# Fitting a nanobody to the surface of SirA

The surface that the binder covers is a mostly helical patch on SirA, the sporulation inhibitor of replication protein from Paenisporosarcina cavernae. It mixes aromatic and aliphatic side chains with charged ones. The binder is a nanobody (VHH) of 113 residues, with three variable loops, CDR1, CDR2 and CDR3, held on a framework.

Target sequence: MGLVREYIVIHVKEEYVPFIHGKENHIHELFTDTYSLKKEIPLEFMYVCKELYWEEFMNVVASQTQEDYVHFSINKPTIFMHHPIKGEANITIFDQFIHISCKGNAMLDLDIFSLLSKTSNTYFAFQKNSKSYGWLRPIKHFV

Starting nanobody: DVQLVESGGGLVQPGGSLRLSCAASESISSFYLIAWYRQGPGEQRELVAVILRAGLELYADSVKGRFTISRDNAKNMVYLLMSNLRPEDTAVYYCNRSETEPWGQGTQVTVSS

Residues are numbered sequentially along each chain, not by an antibody convention. The target's helices supply Glu15, Tyr16, Phe19, His26, Ile27, Leu30, Leu43, Glu44, Tyr47 and Val48 to the patch, and its loops add Lys13 and Lys23.

Every structure and effect described here is computed by prediction, not measured. Each round edits the running best, beginning with the starting nanobody, which has no reliably modeled position on SirA.

## The CDR2 edge

Round 1 makes L56M in CDR2. For binding to the target, this edit is predicted to be harmful. Methionine replaces a branched side chain with a longer, more flexible one, but neither version can be placed on SirA with confidence, so no contact explains the difference. Leu56 stays.

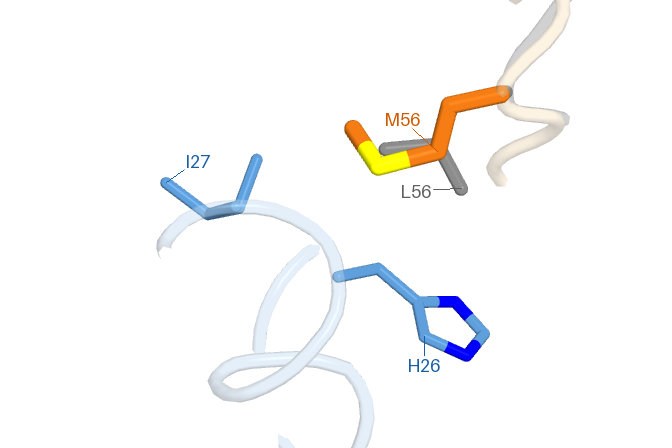
The L56M edit near target His26 and Ile27, with the old side chain in gray, the new one in orange and the target's residues in blue. These views use one predicted model apiece and draw its polar contacts as dashes; the description keeps to bonds found in a majority of the models.

Round 2 makes A54N, also in CDR2. The modeled complex suggests that this edit greatly tightens binding relative to the running best. The nanobody now takes up a defined position, in which Asn54 just grazes target Leu30. So light a touch hardly accounts for so large a gain, and the polar amide may instead act by influencing the shape of the loop. A54N is carried forward.

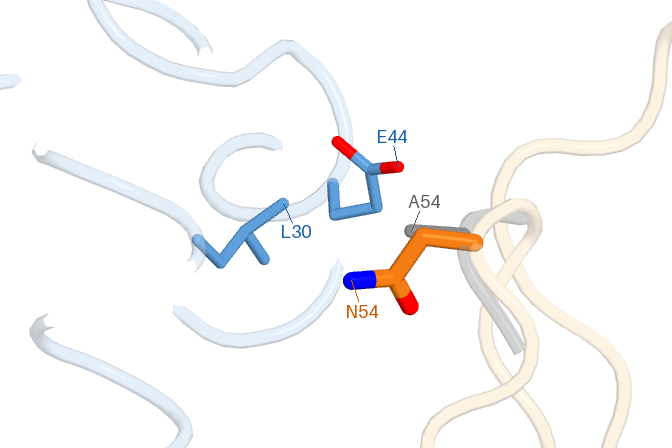
The A54N edit, shown with target Leu30 and Glu44.

Round 3 tries E57L in the same loop. With this edit, the predicted complex seems more loosely bound. Both the old glutamate and the new leucine only brush target Lys23. Opposite charges attract without close packing, however, so leucine may forfeit a useful pull toward the lysine. The binder keeps Glu57.

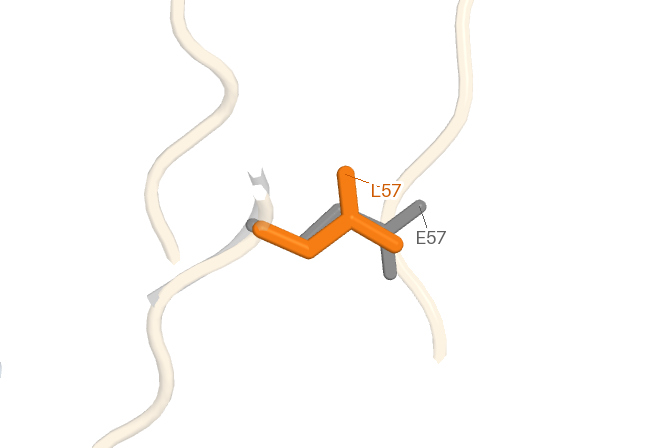
The E57L edit, with no target residue near enough to be drawn.

## The flanks of CDR3 and CDR2

Round 4 introduces S98D in CDR3. It seems from the prediction that this variant binds far less strongly than the running best. Binder Ser98 has no consistent contact with SirA, yet with aspartate there the nanobody's placement becomes uncertain. No lost contact at this position explains the result, although the added charge or a disturbed loop might. The edit is discarded.

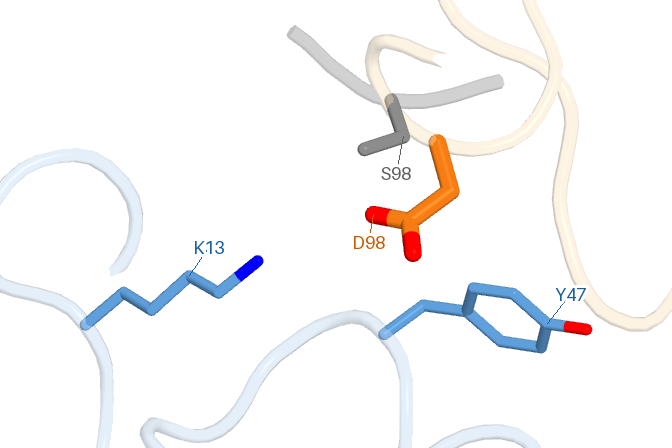
The S98D edit, shown with target Lys13 and Tyr47.

Round 5 makes L58I in CDR2, and predicted affinity goes down sharply. Binder Leu58 rests against target Phe19 and Lys23, whereas the isoleucine variant has no dependable binding arrangement. The two side chains are isomers of similar hydrophobicity, but isoleucine branches closer to the backbone. The likely lesson is that this spot selects for shape as well as nonpolar character. Leu58 is retained.

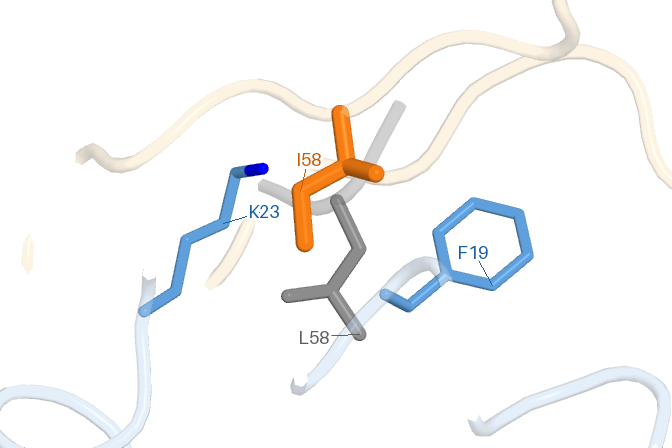
The L58I edit beside target Phe19 and Lys23.

## Side chains facing target Glu44 and Tyr47

Round 6 makes Y32V in CDR1. For this variant, the interface is predicted to bind much worse. Binder Tyr32 lies across target Leu43, Glu44 and Tyr47, and with valine in its place the complex is no longer modeled with confidence. A short, branched side chain probably cannot replace the broad face of an aromatic ring. Tyr32 stays.

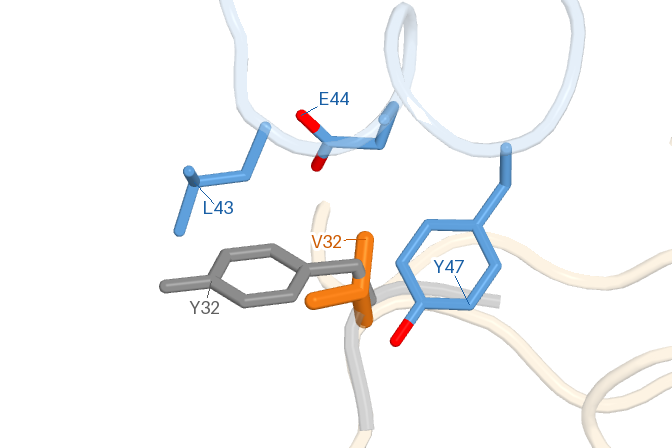
The Y32V edit, shown with target Leu43, Glu44 and Tyr47.

Round 7 makes L33V at the next CDR1 position. For binding to the target, the edit is predicted to be beneficial. Leucine sits against target Tyr16 and Tyr47, while valine keeps Tyr47 and exchanges Tyr16 for Glu44. The shorter side chain may let the loop settle more comfortably against the helix that binder Tyr32 already touches. L33V joins A54N in the running best.

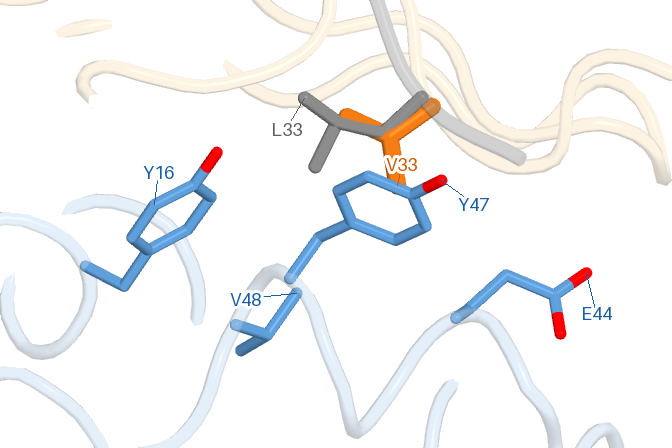
The L33V edit among target Tyr16, Glu44, Tyr47 and Val48.

Round 8 combines edits in CDR2 and CDR3 as R53F/E101D. The modeling suggests that the pair greatly loosens binding compared with the running best. Beforehand, binder Arg53 lightly touches target Glu44 and binder Glu101 skims target Tyr47; afterward, no reliable arrangement emerges. Removing a positive charge near a glutamate could be costly, as could shortening the acidic side chain at 101, but the two effects cannot be separated. Neither edit is kept.

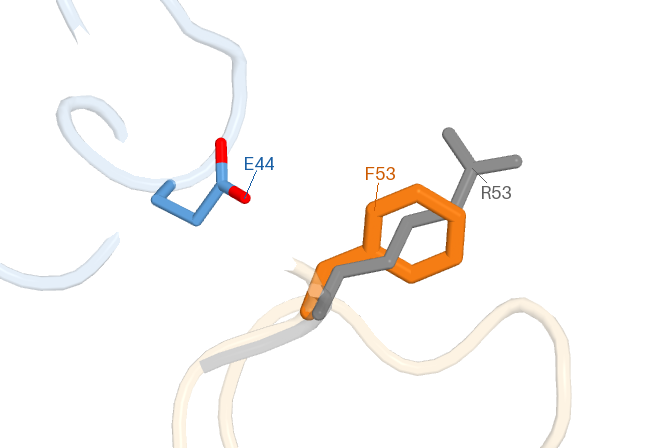
The R53F edit, shown with target Glu44.

Round 9 tries V33F/E101K, in CDR1 and CDR3. With these edits, the modeled complex seems more loosely bound. Binder Phe33 meets target Tyr16 and Tyr47, as leucine does, and gives up valine's contact with Glu44. Binder Lys101 loses the glutamate's faint touch on target Tyr47.

The changes also spread to CDR2. Binder Asn54 now presses on target Leu30, binder Leu56 meets target Ile27, and binder Glu57 forms a backbone hydrogen bond with target Lys23, while binder Val50 parts from target Tyr16. New contacts therefore need not add up to a better interface. The result fits a preference for a compact residue at 33, though the charge reversal at 101 may contribute. Both edits are dropped.

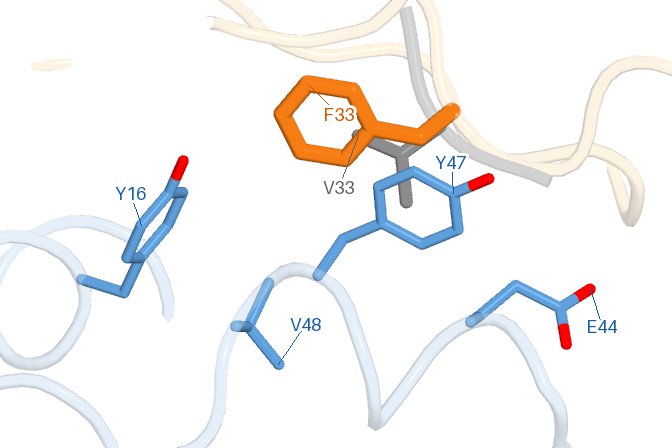
The V33F edit among target Tyr16, Glu44, Tyr47 and Val48.

Round 10 applies S98D to the running best that now carries Val33. This variant seems, by prediction, to bind less strongly. Binder Ser98 here makes glancing contact with target Tyr47, and aspartate lies more fully against it. Holding a carboxylate beside an aromatic ring may cost favorable interactions with water and offer little in return. Such a penalty would be consistent with round 4, and Ser98 again stays.

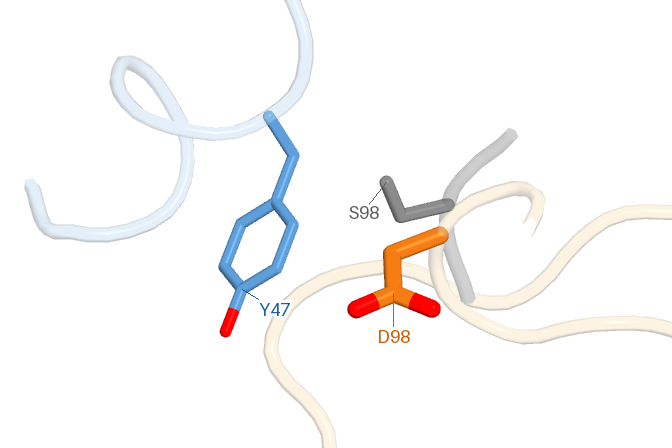
The S98D edit beside target Tyr47.

## Binder position 50 and the CDR1 loop

Round 11 makes V50W in CDR2, and predicted affinity falls steeply. Binder Val50 nestles against target Tyr16 and Phe19, but the tryptophan variant finds no convincing position on SirA. Aromatic neighbors can welcome another ring only if there is room, and the indole is probably too large for this space. Val50 remains.

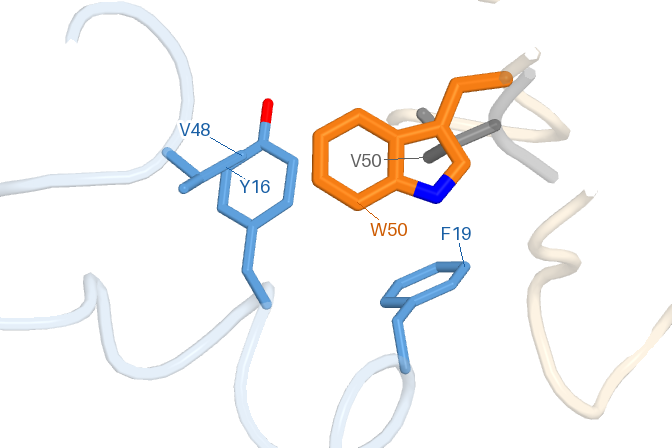
The V50W edit, shown with target Tyr16, Phe19 and Val48.

Round 12 makes I28L/I34V, both in CDR1. For this variant, the interface is predicted to bind better. Neither position holds a steady contact with SirA before or after, but binder Arg97 in CDR3 now leans on target Tyr47. The effect is presumably indirect, with altered packing inside the nanobody adjusting how its loops are presented. Neither edit can take the credit alone, and both enter the running best.

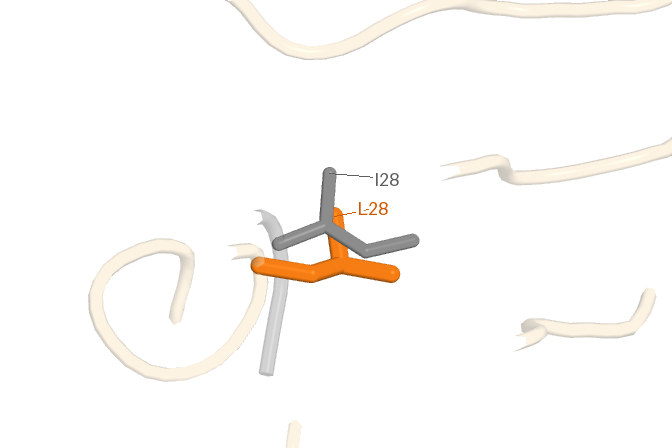
The I28L edit, with no target residue close enough to appear.

Round 13 tries V50F/E101Y, in CDR2 and CDR3. For binding to the target, the pair is predicted to be very harmful. In the running best, binder Val50 rests on target Tyr16 and binder Glu101 just reaches target Tyr47, whereas the variant cannot be placed reliably. Crowding at position 50 would agree with the tryptophan result, although the new tyrosine at 101 may share the blame. The running best is unchanged.

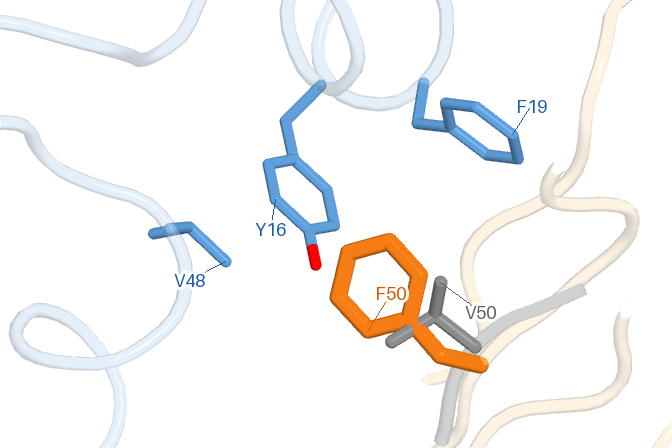
The V50F edit, shown with target Tyr16, Phe19 and Val48.

Round 14 makes Y32A in CDR1. The modeled complex suggests that this edit leaves binding far looser than in the running best. Alanine still touches target Leu43, Glu44 and Tyr47, just as tyrosine does, so the identity of the partners does not explain the loss. A methyl group presumably covers much less of their surface. Together with the valine result, this argues for a broad side chain here, and binder Tyr32 is kept.

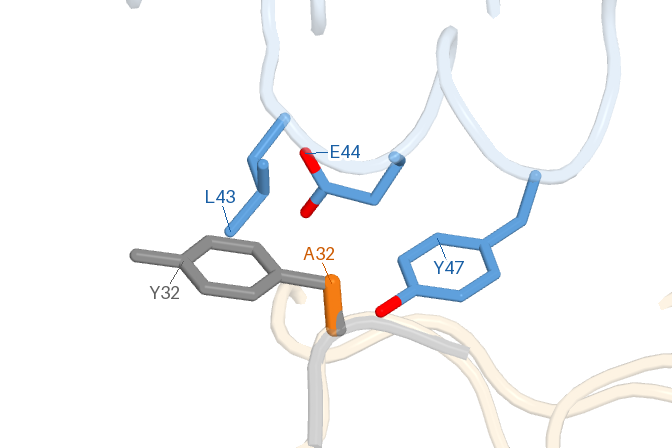
The Y32A edit beside target Leu43, Glu44 and Tyr47.

## CDR3 opposite target Glu15

Round 15 makes E99R in CDR3. With this edit, the predicted complex seems more tightly bound. Binder Glu99 puts a negative charge close to another on target Glu15. Arginine instead lies against that glutamate and forms a salt bridge with it, so the gain most likely comes from turning repulsion into attraction. E99R is carried forward.

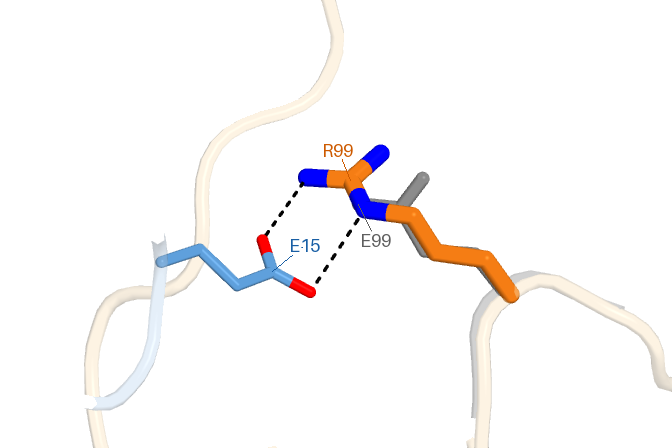
The E99R edit, shown with target Glu15.

Round 16 tries L52H/R99Y, in CDR2 and CDR3. It seems from the modeling that this variant binds far less strongly than the running best. Before the edits, binder Leu52 sits against target Glu44 and binder Arg99 pairs with target Glu15; after them, the binding position is uncertain. Tyrosine cannot supply the salt bridge, and histidine is more polar than leucine and differently shaped. Either change or both could be responsible, and neither is kept.

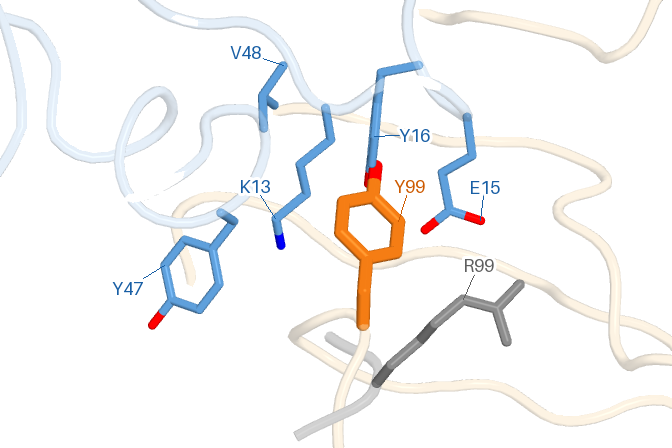
The R99Y edit, with the variant laid onto the earlier design's pose, near target Lys13, Glu15, Tyr16, Tyr47 and Val48.

## The whole interface

The best design overall carries I28L/L33V/I34V/A54N/E99R. It is predicted to bind far better than the starting nanobody, and its interface is modeled with confidence.

Final nanobody: DVQLVESGGGLVQPGGSLRLSCAASESLSSFYVVAWYRQGPGEQRELVAVILRNGLELYADSVKGRFTISRDNAKNMVYLLMSNLRPEDTAVYYCNRSRTEPWGQGTQVTVSS

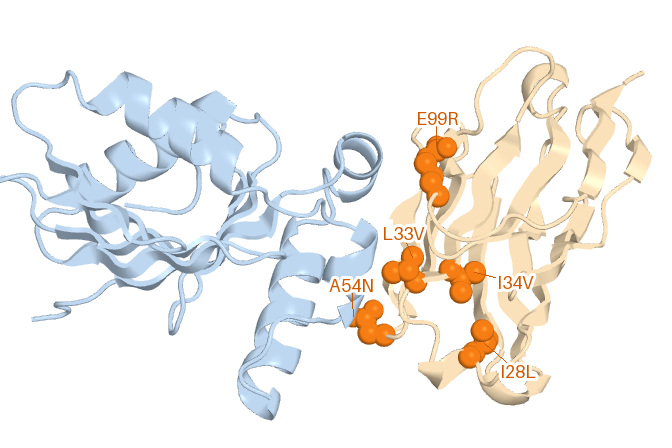
The whole final complex, with the target in pale blue, the binder in pale orange and the side chains that differ from the start as orange spheres.

In this model, the target helix bearing Leu43, Glu44 and Tyr47 is covered by binder Tyr32, Val33, Leu52 and Arg97. Target Tyr16 supports binder Val50, target Phe19 and Lys23 hold binder Leu58, and target His26 meets binder Leu56. The nanobody's framework contributes too, with its Leu47 against target Glu15, Tyr16 and Phe19 and its Ala60 against target Phe19.

The predictions favor a binder with a broad aromatic side chain at 32, compact nonpolar ones at 33 and 50, leucine at 56 and 58, and a positively charged arginine at 99 opposite target Glu15. They also favor Asn54, Glu57 and the pairing of Leu28 with Val34, although these binder residues touch SirA little or not at all. They disfavor shrinking position 32, putting a large ring at 50, moving the branch point at 58, and placing an acidic side chain at 98 or 99.